# Pairing a minibinder with a strand of an SCP domain

A histidine on one of the target's helices stood out at this site, offering both a ring to rest against and hydrogen bonds to the binder's first strand. The target was an SCP domain-containing protein from Actinomycetota, and the binder was a 63-residue minibinder.

Target sequence: MHRRIALLAALTVLAGPATGSARPQGAVSPSGSVQAALVQQMNALRAARGLSRLRLSPALNAAAAAHSTQMARMGYFSHNSANGQSFSQRVASYYPPRGYRSWTVGENLVYGSPDLGAARALRLWLSSPPHRANLLNPHWHELGLSAVHATSAPGVYGGSPATIVTADFGARSR

Starting binder: MFVTSFFILHLEIDENGDPKFVSAHLRTDRYDDDGELVSAREATLTEPGGSEDELLALYAERA

A model of the two together, with the target as the first chain:
Amino acid sequence: MHRRIALLAALTVLAGPATGSARPQGAVSPSGSVQAALVQQMNALRAARGLSRLRLSPALNAAAAAHSTQMARMGYFSHNSANGQSFSQRVASYYPPRGYRSWTVGENLVYGSPDLGAARALRLWLSSPPHRANLLNPHWHELGLSAVHATSAPGVYGGSPATIVTADFGARSR
Amino acid sequence: MFVTSFFILHLEIDENGDPKFVSAHLRTDRYDDDGELVSAREATLTEPGGSEDELLALYAERA
């Protein structure tokens, strides 16, 4: 009979503040103006380079919106979801490979704190040669994009305001 | 401060409807408030029999 009760108070006290239960998370809301401006500016850039315009895809918009919102609310920045879905599983749930012979998806993420506008997001992607190559890839046919603003995002955002953007690109062929 | 990341994944779908890995590319760039690049991490995998999980393992090793 050497089992102690010892399981409770001390550890809970040390961990309590880190869980964030003492402060409500800030509002997370769509930034429709950032979304619209980014879509317009990306397609203008592609047109200026002789590339086709990307069609907006309701499926890819939904995938991007879910991801931007989840990153803001759960406080992480990653292509894989915190719920255990990989990048491919999440996008495939909206933009499935069924019935196709080729399925190529791409995702550009960016965040800025305390804020981020469409022109700055595009400039950051263009200043990175591999991100620029993804934006200007002639293989893409479809785009979905979501920007959200959080007034106080947890986790990796440190409780700071942040604008978080997901751009999902797709090409499927039979 | 600003962080950007991209992930590209290409699959081919066989006659049974099963996805087969072709290639993947993951890169993350971190910038300071002045817009200067302060770090980058990148992994690419283009191999028969590869996987998304193998790409992510390579990416983690680049830390």
């Amino acid at each position: 009979m050497h089992r102690r009760i010892a399981l409770l108070a001390a550890l809970t006290v040390l961990a309590g503040p880190a869980t964030g239960s003492a402060r409500p998370q800030g509002a997370v809301s769509p930034s429709g103006s950032v979304q619209a401006a980014l879509v317009q500016q990306m397609n203008a850039l592609r047109a200026a380079r002789g590339l086709s315009r990307l069609r907006l895809s309701p499926a890819l918009n939904a995938a991007a919106a879910a991801h931007s919102t989840q990153m803001a609310r759960m406080g992480y920045f990653s292509h894989n979801s915190a719920n255990g879905q990989s990048f491919s599983q999440r996008v495939a749930s909206y933009y499935p490979p069924r019935g196709y012979r080729s399925w190529t998806v791409g995702e550009n993420l960016v965040y800025g704190s305390p804020d981020l506008g469409a022109a700055r997001a595009l400039r950051l992607w263009l200043s990175s040669p591999p991100h620029r190559a993804n934006l200007l890839n002639p293989h893409w046919h479809e785009l979905g994009l979501s920007a959200v603003h959080a007034t106080s995002a947890p986790g990796v955002y440190g409780g700071s305001p942040a604008t978080i953007v997901t751009a999902d690109f797709g090409a499927r062929s039979r | 401060m600003f962080v950007t990341s991209f992930f590209i994944l290409h699959l081919e779908i066989d006659e049974n409807g099963d996805p087969k890995f072709v290639s993947a590319h993951l890169r993350t760039d971190r910038y300071d408030d002045d817009g200067e690049l302060v770090s980058a991490r990148e992994a690419t995998l283009t191999e028969p029999g590869g996987s998304e999980d193998e790409l992510l393992a390579l990416y983690a090793e680049r830390a």

That histidine was the target's His131. Beside it, the binder's first strand paired with the target's backbone from Arg101 to Tyr111, with further contacts from the binder's second strand and helix. Every verdict on binding came from a prediction, as did every structure, and nothing was measured. Each candidate was built on the best design so far, called the template, and all changes were to the binder.

## Phe6→Asn + Phe7→Met

In the first strand, Phe6 lay against the target's Asn108, Pro130 and His131, and Phe7 against its His79 and Phe87. With asparagine and methionine there, the candidate ranked worse. Asn6 added hydrogen bonds, including one to target Asn108, and Met7 kept the old partners. Losing an aromatic ring at position 7 may have outweighed the polar gains, though the changes were not separated.

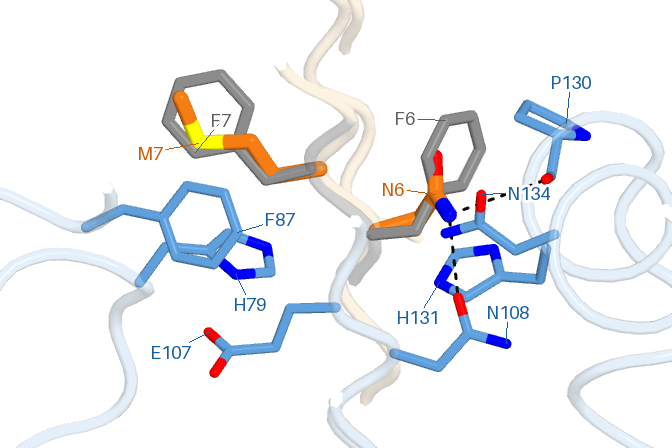
Phe6→Asn + Phe7→Met near target His79, Phe87, Asn108 and His131, with old side chains gray, new ones orange and target residues blue. Dashes in these pictures mark polar contacts in a single prediction; only those that persist from model to model count as bonds in the text.

## Val3→Ala + Glu52→His

Val3 touched the target's Phe77 and Tyr111, while Glu52, in the binder's helix, hydrogen-bonded to target Phe87 and Ser88. The pair of changes made the design far less likely to bind, by the model. No reliable complex emerged, so the loss of those contacts is only a possible cause.

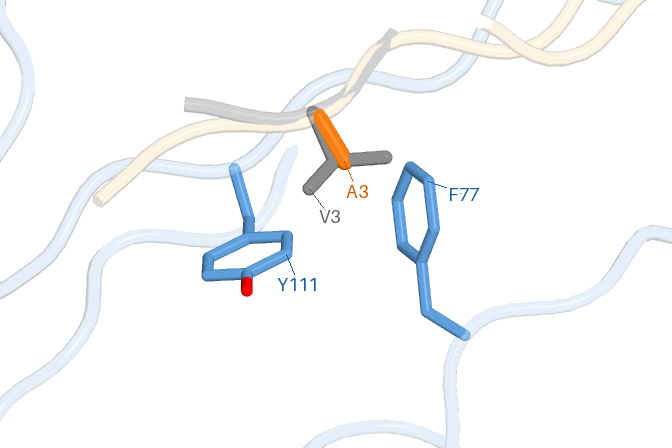
Val3→Ala beside the target's Phe77 and Tyr111.

## Phe2→Val + Leu26→Val

Phe2 sat among the target's Gly112, Leu116, Arg120 and Leu124, and Leu26, in the second strand, grazed target His79. Computed binding went down sharply. Val26 still grazed the histidine, but Val2 retained only Leu124, suggesting that valine was too short to cover this largely nonpolar patch.

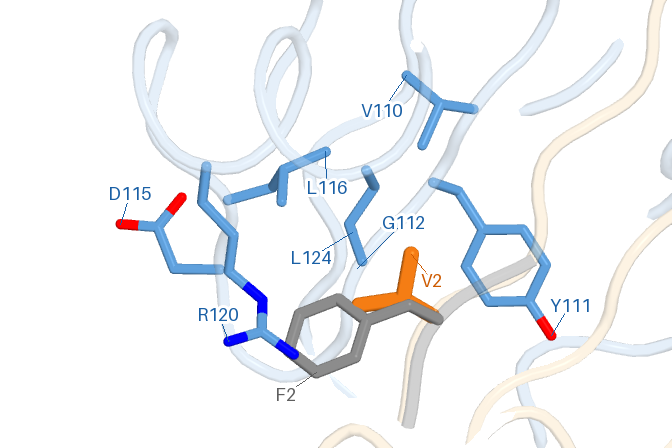
Phe2→Val among target Gly112, Leu116, Arg120 and Leu124.

## Arg27→Lys + Leu56→Ala

Arg27 rested on the target's Pro130, and Leu56, in the helix, brushed target Asn80. The modelled interaction became much weaker. Lys27 still met the proline, while Ala56 had no lasting target contact. These small differences hardly explain the drop; shortening the leucine may have loosened the binder's own fold.

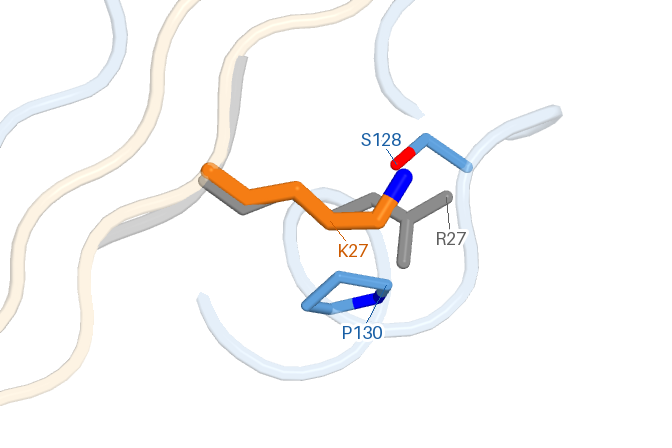
Arg27→Lys near target Ser128 and Pro130.

## Ile8→Glu

Ile8 lay against the target's Asn134 and Trp140. Glutamate in its place was predicted to be strongly deleterious. The binder could not be placed with confidence, leaving no contacts to interpret, and the starting design remained the template.

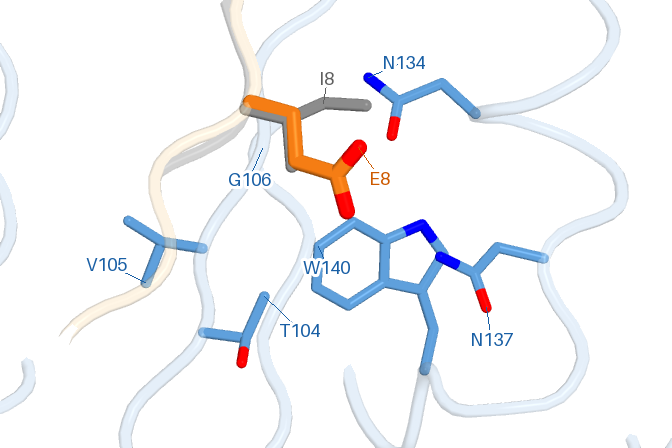
Ile8→Glu near target Asn134, Asn137 and Trp140.

## Phe6→Ala + Ile13→Met

Phe6 faced the target's Asn108, Pro130 and His131, and Ile13, at the strand's far end, met its Pro97, Tyr100 and Arg101. This candidate ranked better and became the template. Ala6 kept Pro130 and His131, and the backbone at binder positions 6 and 7 gained hydrogen bonds to target His131 and Asn134. Met13 kept Pro97 and Arg101. Removing the ring may have let the strand settle, although the methionine could also have contributed.

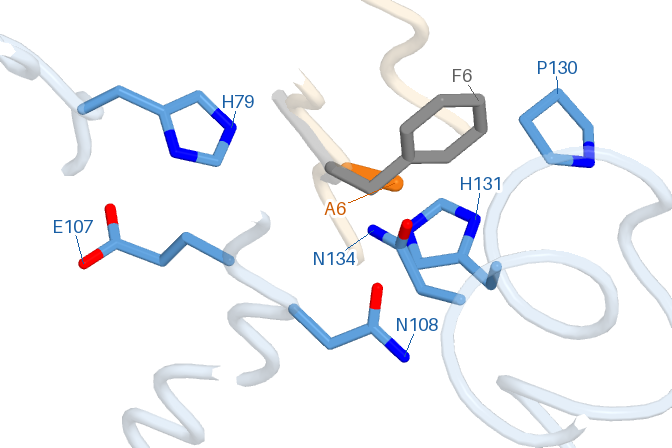
Phe6→Ala beside target Asn108, Pro130, His131 and Asn134.

## Ile8→Glu, alongside Ala6 and Met13

In the new template, Ile8 had left the target's Asn134 and touched its Thr104, Gly106 and Trp140. With glutamate, computed binding went up, and the change was carried forward. Glu8 only skimmed those residues and others nearby, which does not explain the gain. The same change had ranked far worse earlier, so its effect evidently depended on position 6, position 13 or both.

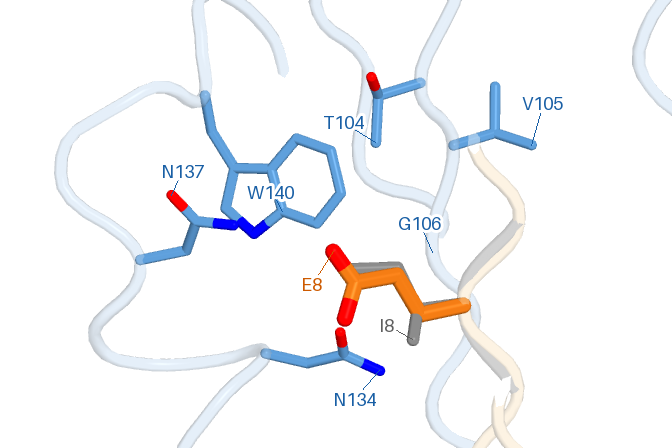
Ile8→Glu near target Thr104, Gly106 and Trp140.

## Ser5→Leu

Ser5 was tucked against the target's Phe77, His79 and Leu109, with a hydrogen bond to His79. Leucine left the design much less likely to bind, by the model. No dependable pose was found. The larger side chain has no hydroxyl, so it probably both crowded the site and forfeited that bond.

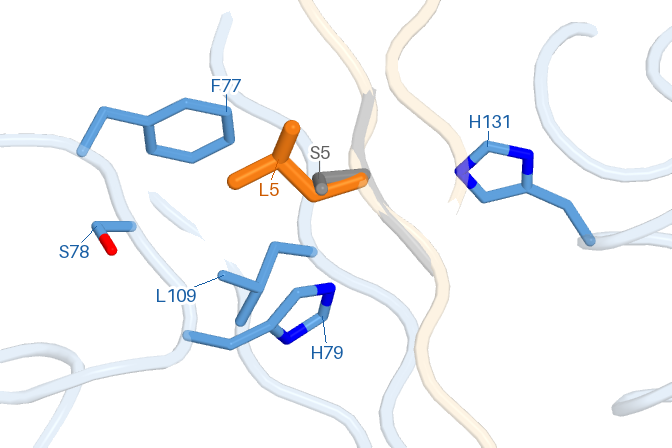
Ser5→Leu among target Phe77, His79, Leu109 and His131.

## Ser5→Thr + Ala6→Tyr

Ser5 hydrogen-bonded to the target's His79, and Ala6 touched its Pro130 and His131. The candidate ranked far worse. Thr5 preserved the serine's contacts, whereas Tyr6 exchanged Pro130 for target Asn134, and binder Phe7 lost its backbone bond to that asparagine. Binder Met1 also lost its pairing with target Ser113. The ring may have displaced the strand, but threonine's extra methyl group could share the blame.

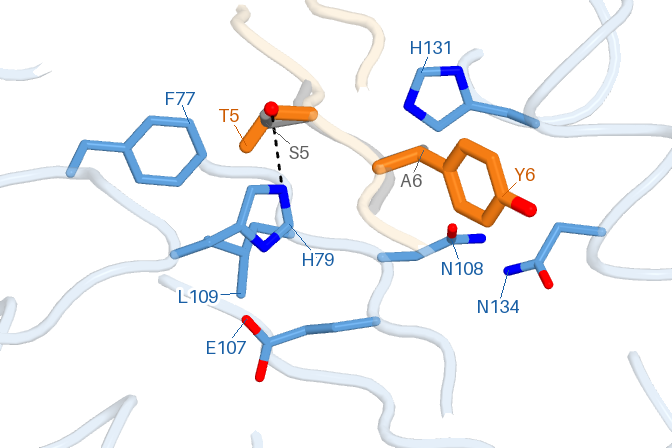
Ser5→Thr + Ala6→Tyr near target His79, His131 and Asn134.

## Ala6→Met + Leu26→Ile

Ala6 sat by the target's Pro130 and His131, while Leu26 only just reached its His79. The modelled interaction grew stronger, and both changes entered the template. Met6 kept the alanine's contacts and added a backbone hydrogen bond to His79, against which Ile26 now packed. Engaging that histidine from both strands plausibly helped, and flexible methionine may have fitted where a rigid ring was awkward.

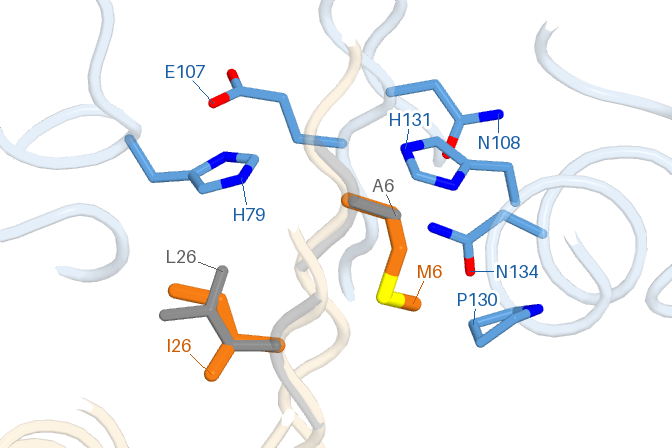
Ala6→Met + Leu26→Ile around target His79, Pro130 and His131.

## Phe2→Tyr

Phe2 covered the target's Gly112, Leu116, Arg120 and Leu124. Tyrosine was predicted to be roughly neutral, so the template kept phenylalanine. Tyr2 touched the same residues, suggesting that the ring did the work and the hydroxyl added little.

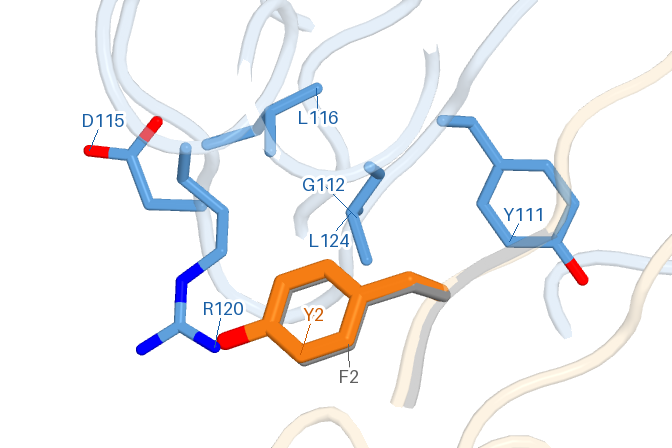
Phe2→Tyr among target Gly112, Leu116, Arg120 and Leu124.

## Phe7→Trp + Leu9→Phe

Phe7 met the target's His79 and Phe87, and Leu9 its Ser88. When both were enlarged, computed binding fell steeply. Trp7 kept its partners and Phe9 added target Phe87 and Trp103, but binder Glu52 lost its hydrogen bond to the Phe87 backbone. The extra bulk may have disturbed how this target loop met the binder's helix.

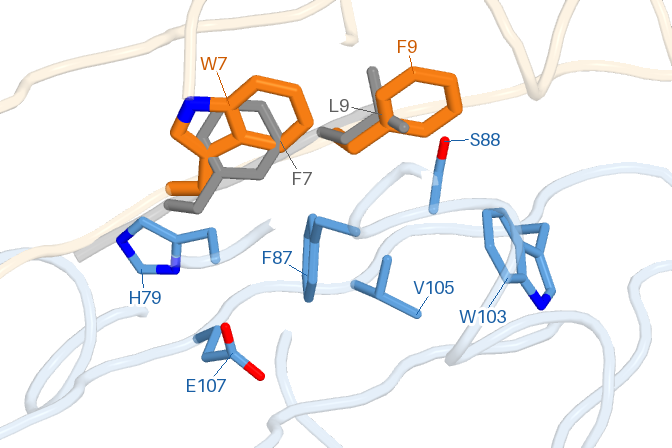
Phe7→Trp + Leu9→Phe near target His79, Phe87, Ser88 and Trp103.

## Met6→Phe + Met13→Arg

Met6 lay on the target's Pro130 and His131, and Met13 on its Pro97 and Arg101. Together the changes were predicted to be highly deleterious, and they yielded no trustworthy pose. Renewed crowding at position 6 and repulsion between the new arginine and target Arg101 are both possible reasons.

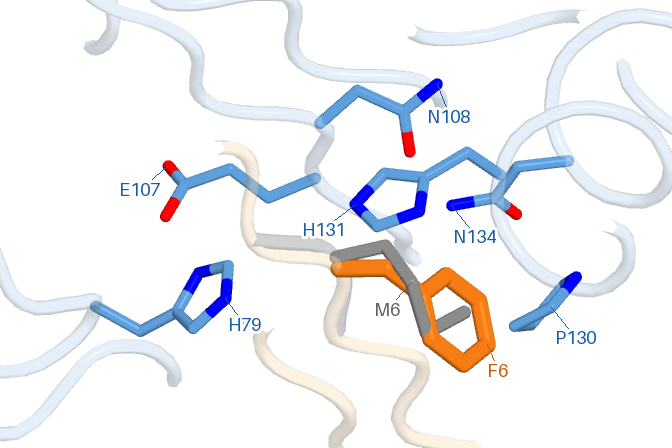
Met6→Phe beside target His79, Pro130 and His131.

## Glu52→Leu

Glu52 hydrogen-bonded to the backbone of the target's Phe87 and Ser88 and to that serine's side chain. With leucine, the modelled interaction was far weaker. Leu52 made no persistent contact with the target. A carboxylate can accept hydrogen bonds from backbone amides and hydroxyls, which leucine cannot, so this single change suggested that Glu52 anchored the helix to the loop.

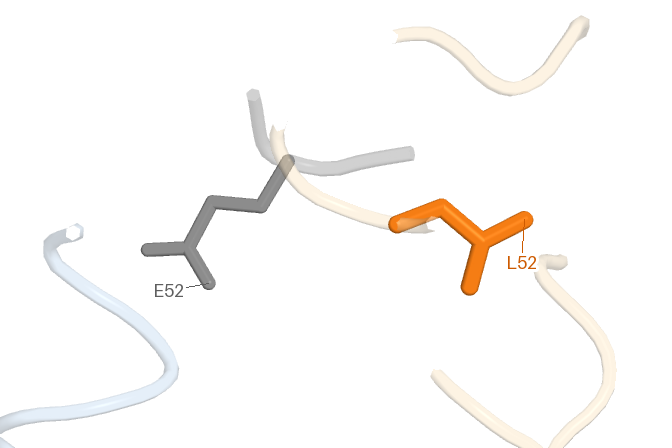
Glu52→Leu, with the old binder laid onto the new pose and no target residue near enough to draw.

## Val3→Ile + Phe7→His

Val3 contacted the target's Phe77 and Tyr111, and Phe7 its His79 and Phe87. This candidate ranked much worse than the template. Both new residues kept those partners, so the contacts offer no clear explanation. Histidine may have been too polar beside Phe87, or isoleucine too large at position 3.

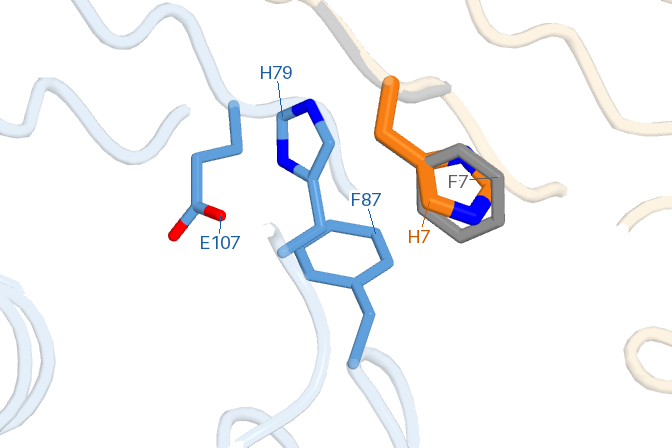
Phe7→His beside target His79, Phe87 and Glu107.

## Arg27→Phe

Arg27 leaned on the target's Pro130. Computed binding went down with phenylalanine. The ring still met the proline, but binder Tyr31 lost a hydrogen bond to target Ser127, perhaps through a shift in the second strand. As with lysine earlier, touching the proline did not appear to be enough.

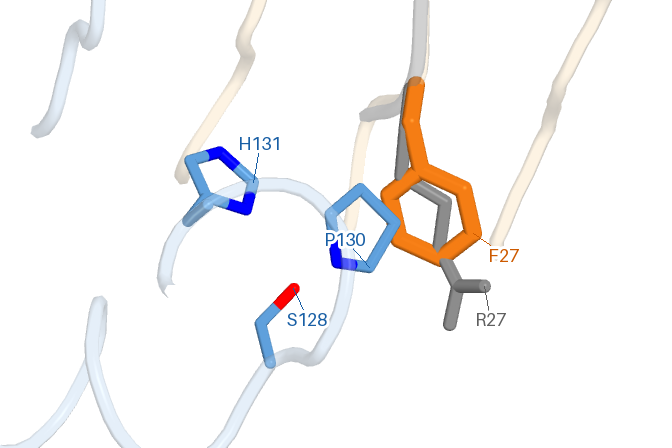
Arg27→Phe near target Ser128, Pro130 and His131.

## Phe7→Asn + His10→Gln

Phe7 rested against the target's His79 and Phe87, while His10 touched its Thr104 and hydrogen-bonded to its Ser102. By the model, the candidate was far less likely to bind. Gln10 lost the Ser102 bond, and Asn7 kept its neighbours while offering them much less nonpolar surface. Either loss could have mattered.

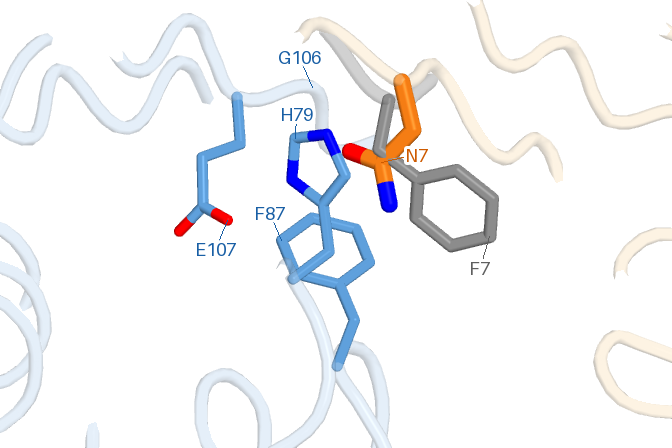
Phe7→Asn near target His79, Phe87 and Glu107.

## Val3→Tyr + Leu11→His

Val3 sat against the target's Phe77 and Tyr111, and Leu11 against its Trp103. The modelled interaction weakened greatly. Both replacements kept their contacts and backbone pairing, leaving the cause unclear. Tyrosine may have been too bulky, or histidine a poorer match than leucine for the tryptophan's nonpolar face.

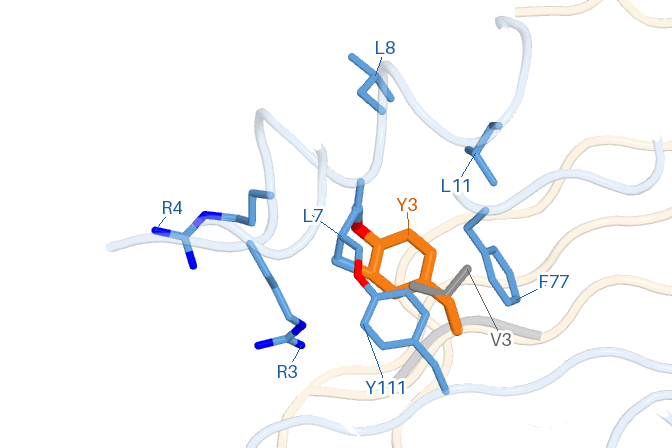
Val3→Tyr with target residues including Phe77 and Tyr111.

## Phe6→Met + Ile8→Glu + Ile13→Met + Leu26→Ile

The best design overall carried these four changes. It ranked far better than the start, and its interface was predicted with confidence.

Final binder: MFVTSMFELHLEMDENGDPKFVSAHIRTDRYDDDGELVSAREATLTEPGGSEDELLALYAERA

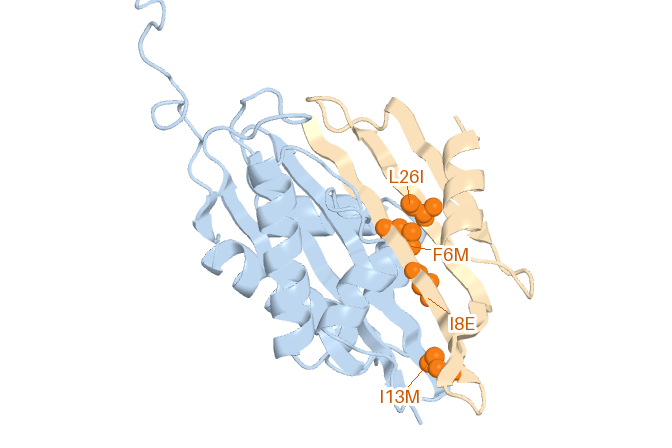
The final complex, with the target pale blue, the binder pale orange and side chains that differ from the start as orange spheres.

## What this target wants from a binder

The predictions favored a binder strand paired with the target's backbone from Arg101 to Ser113 and hydrogen-bonded to its His79 and His131. Along that strand they preferred phenylalanine or tyrosine at position 2, valine at 3, a small serine at 5 and phenylalanine at 7, although positions 3 and 7 were only changed alongside others. Alanine or methionine at 6 featured in improved candidates, together with Met13 and Ile26 respectively. Glutamate at 8 was favored only after positions 6 and 13 had changed.

Beyond that strand, the predictions favored binder Ile26 against target His79, binder Arg27 over target Pro130, and binder Glu52 as a hydrogen-bond acceptor for the target's Phe87–Ser88 loop.

They disfavored leucine at 5 or 52 and phenylalanine at 27, each tested alone. Paired changes also argued against shrinking position 2, placing an aromatic ring at 6, making 7 polar, or enlarging 7 and 9 together. Several of those candidates kept or added contacts, so touching more of the target was not by itself a sign of stronger predicted binding.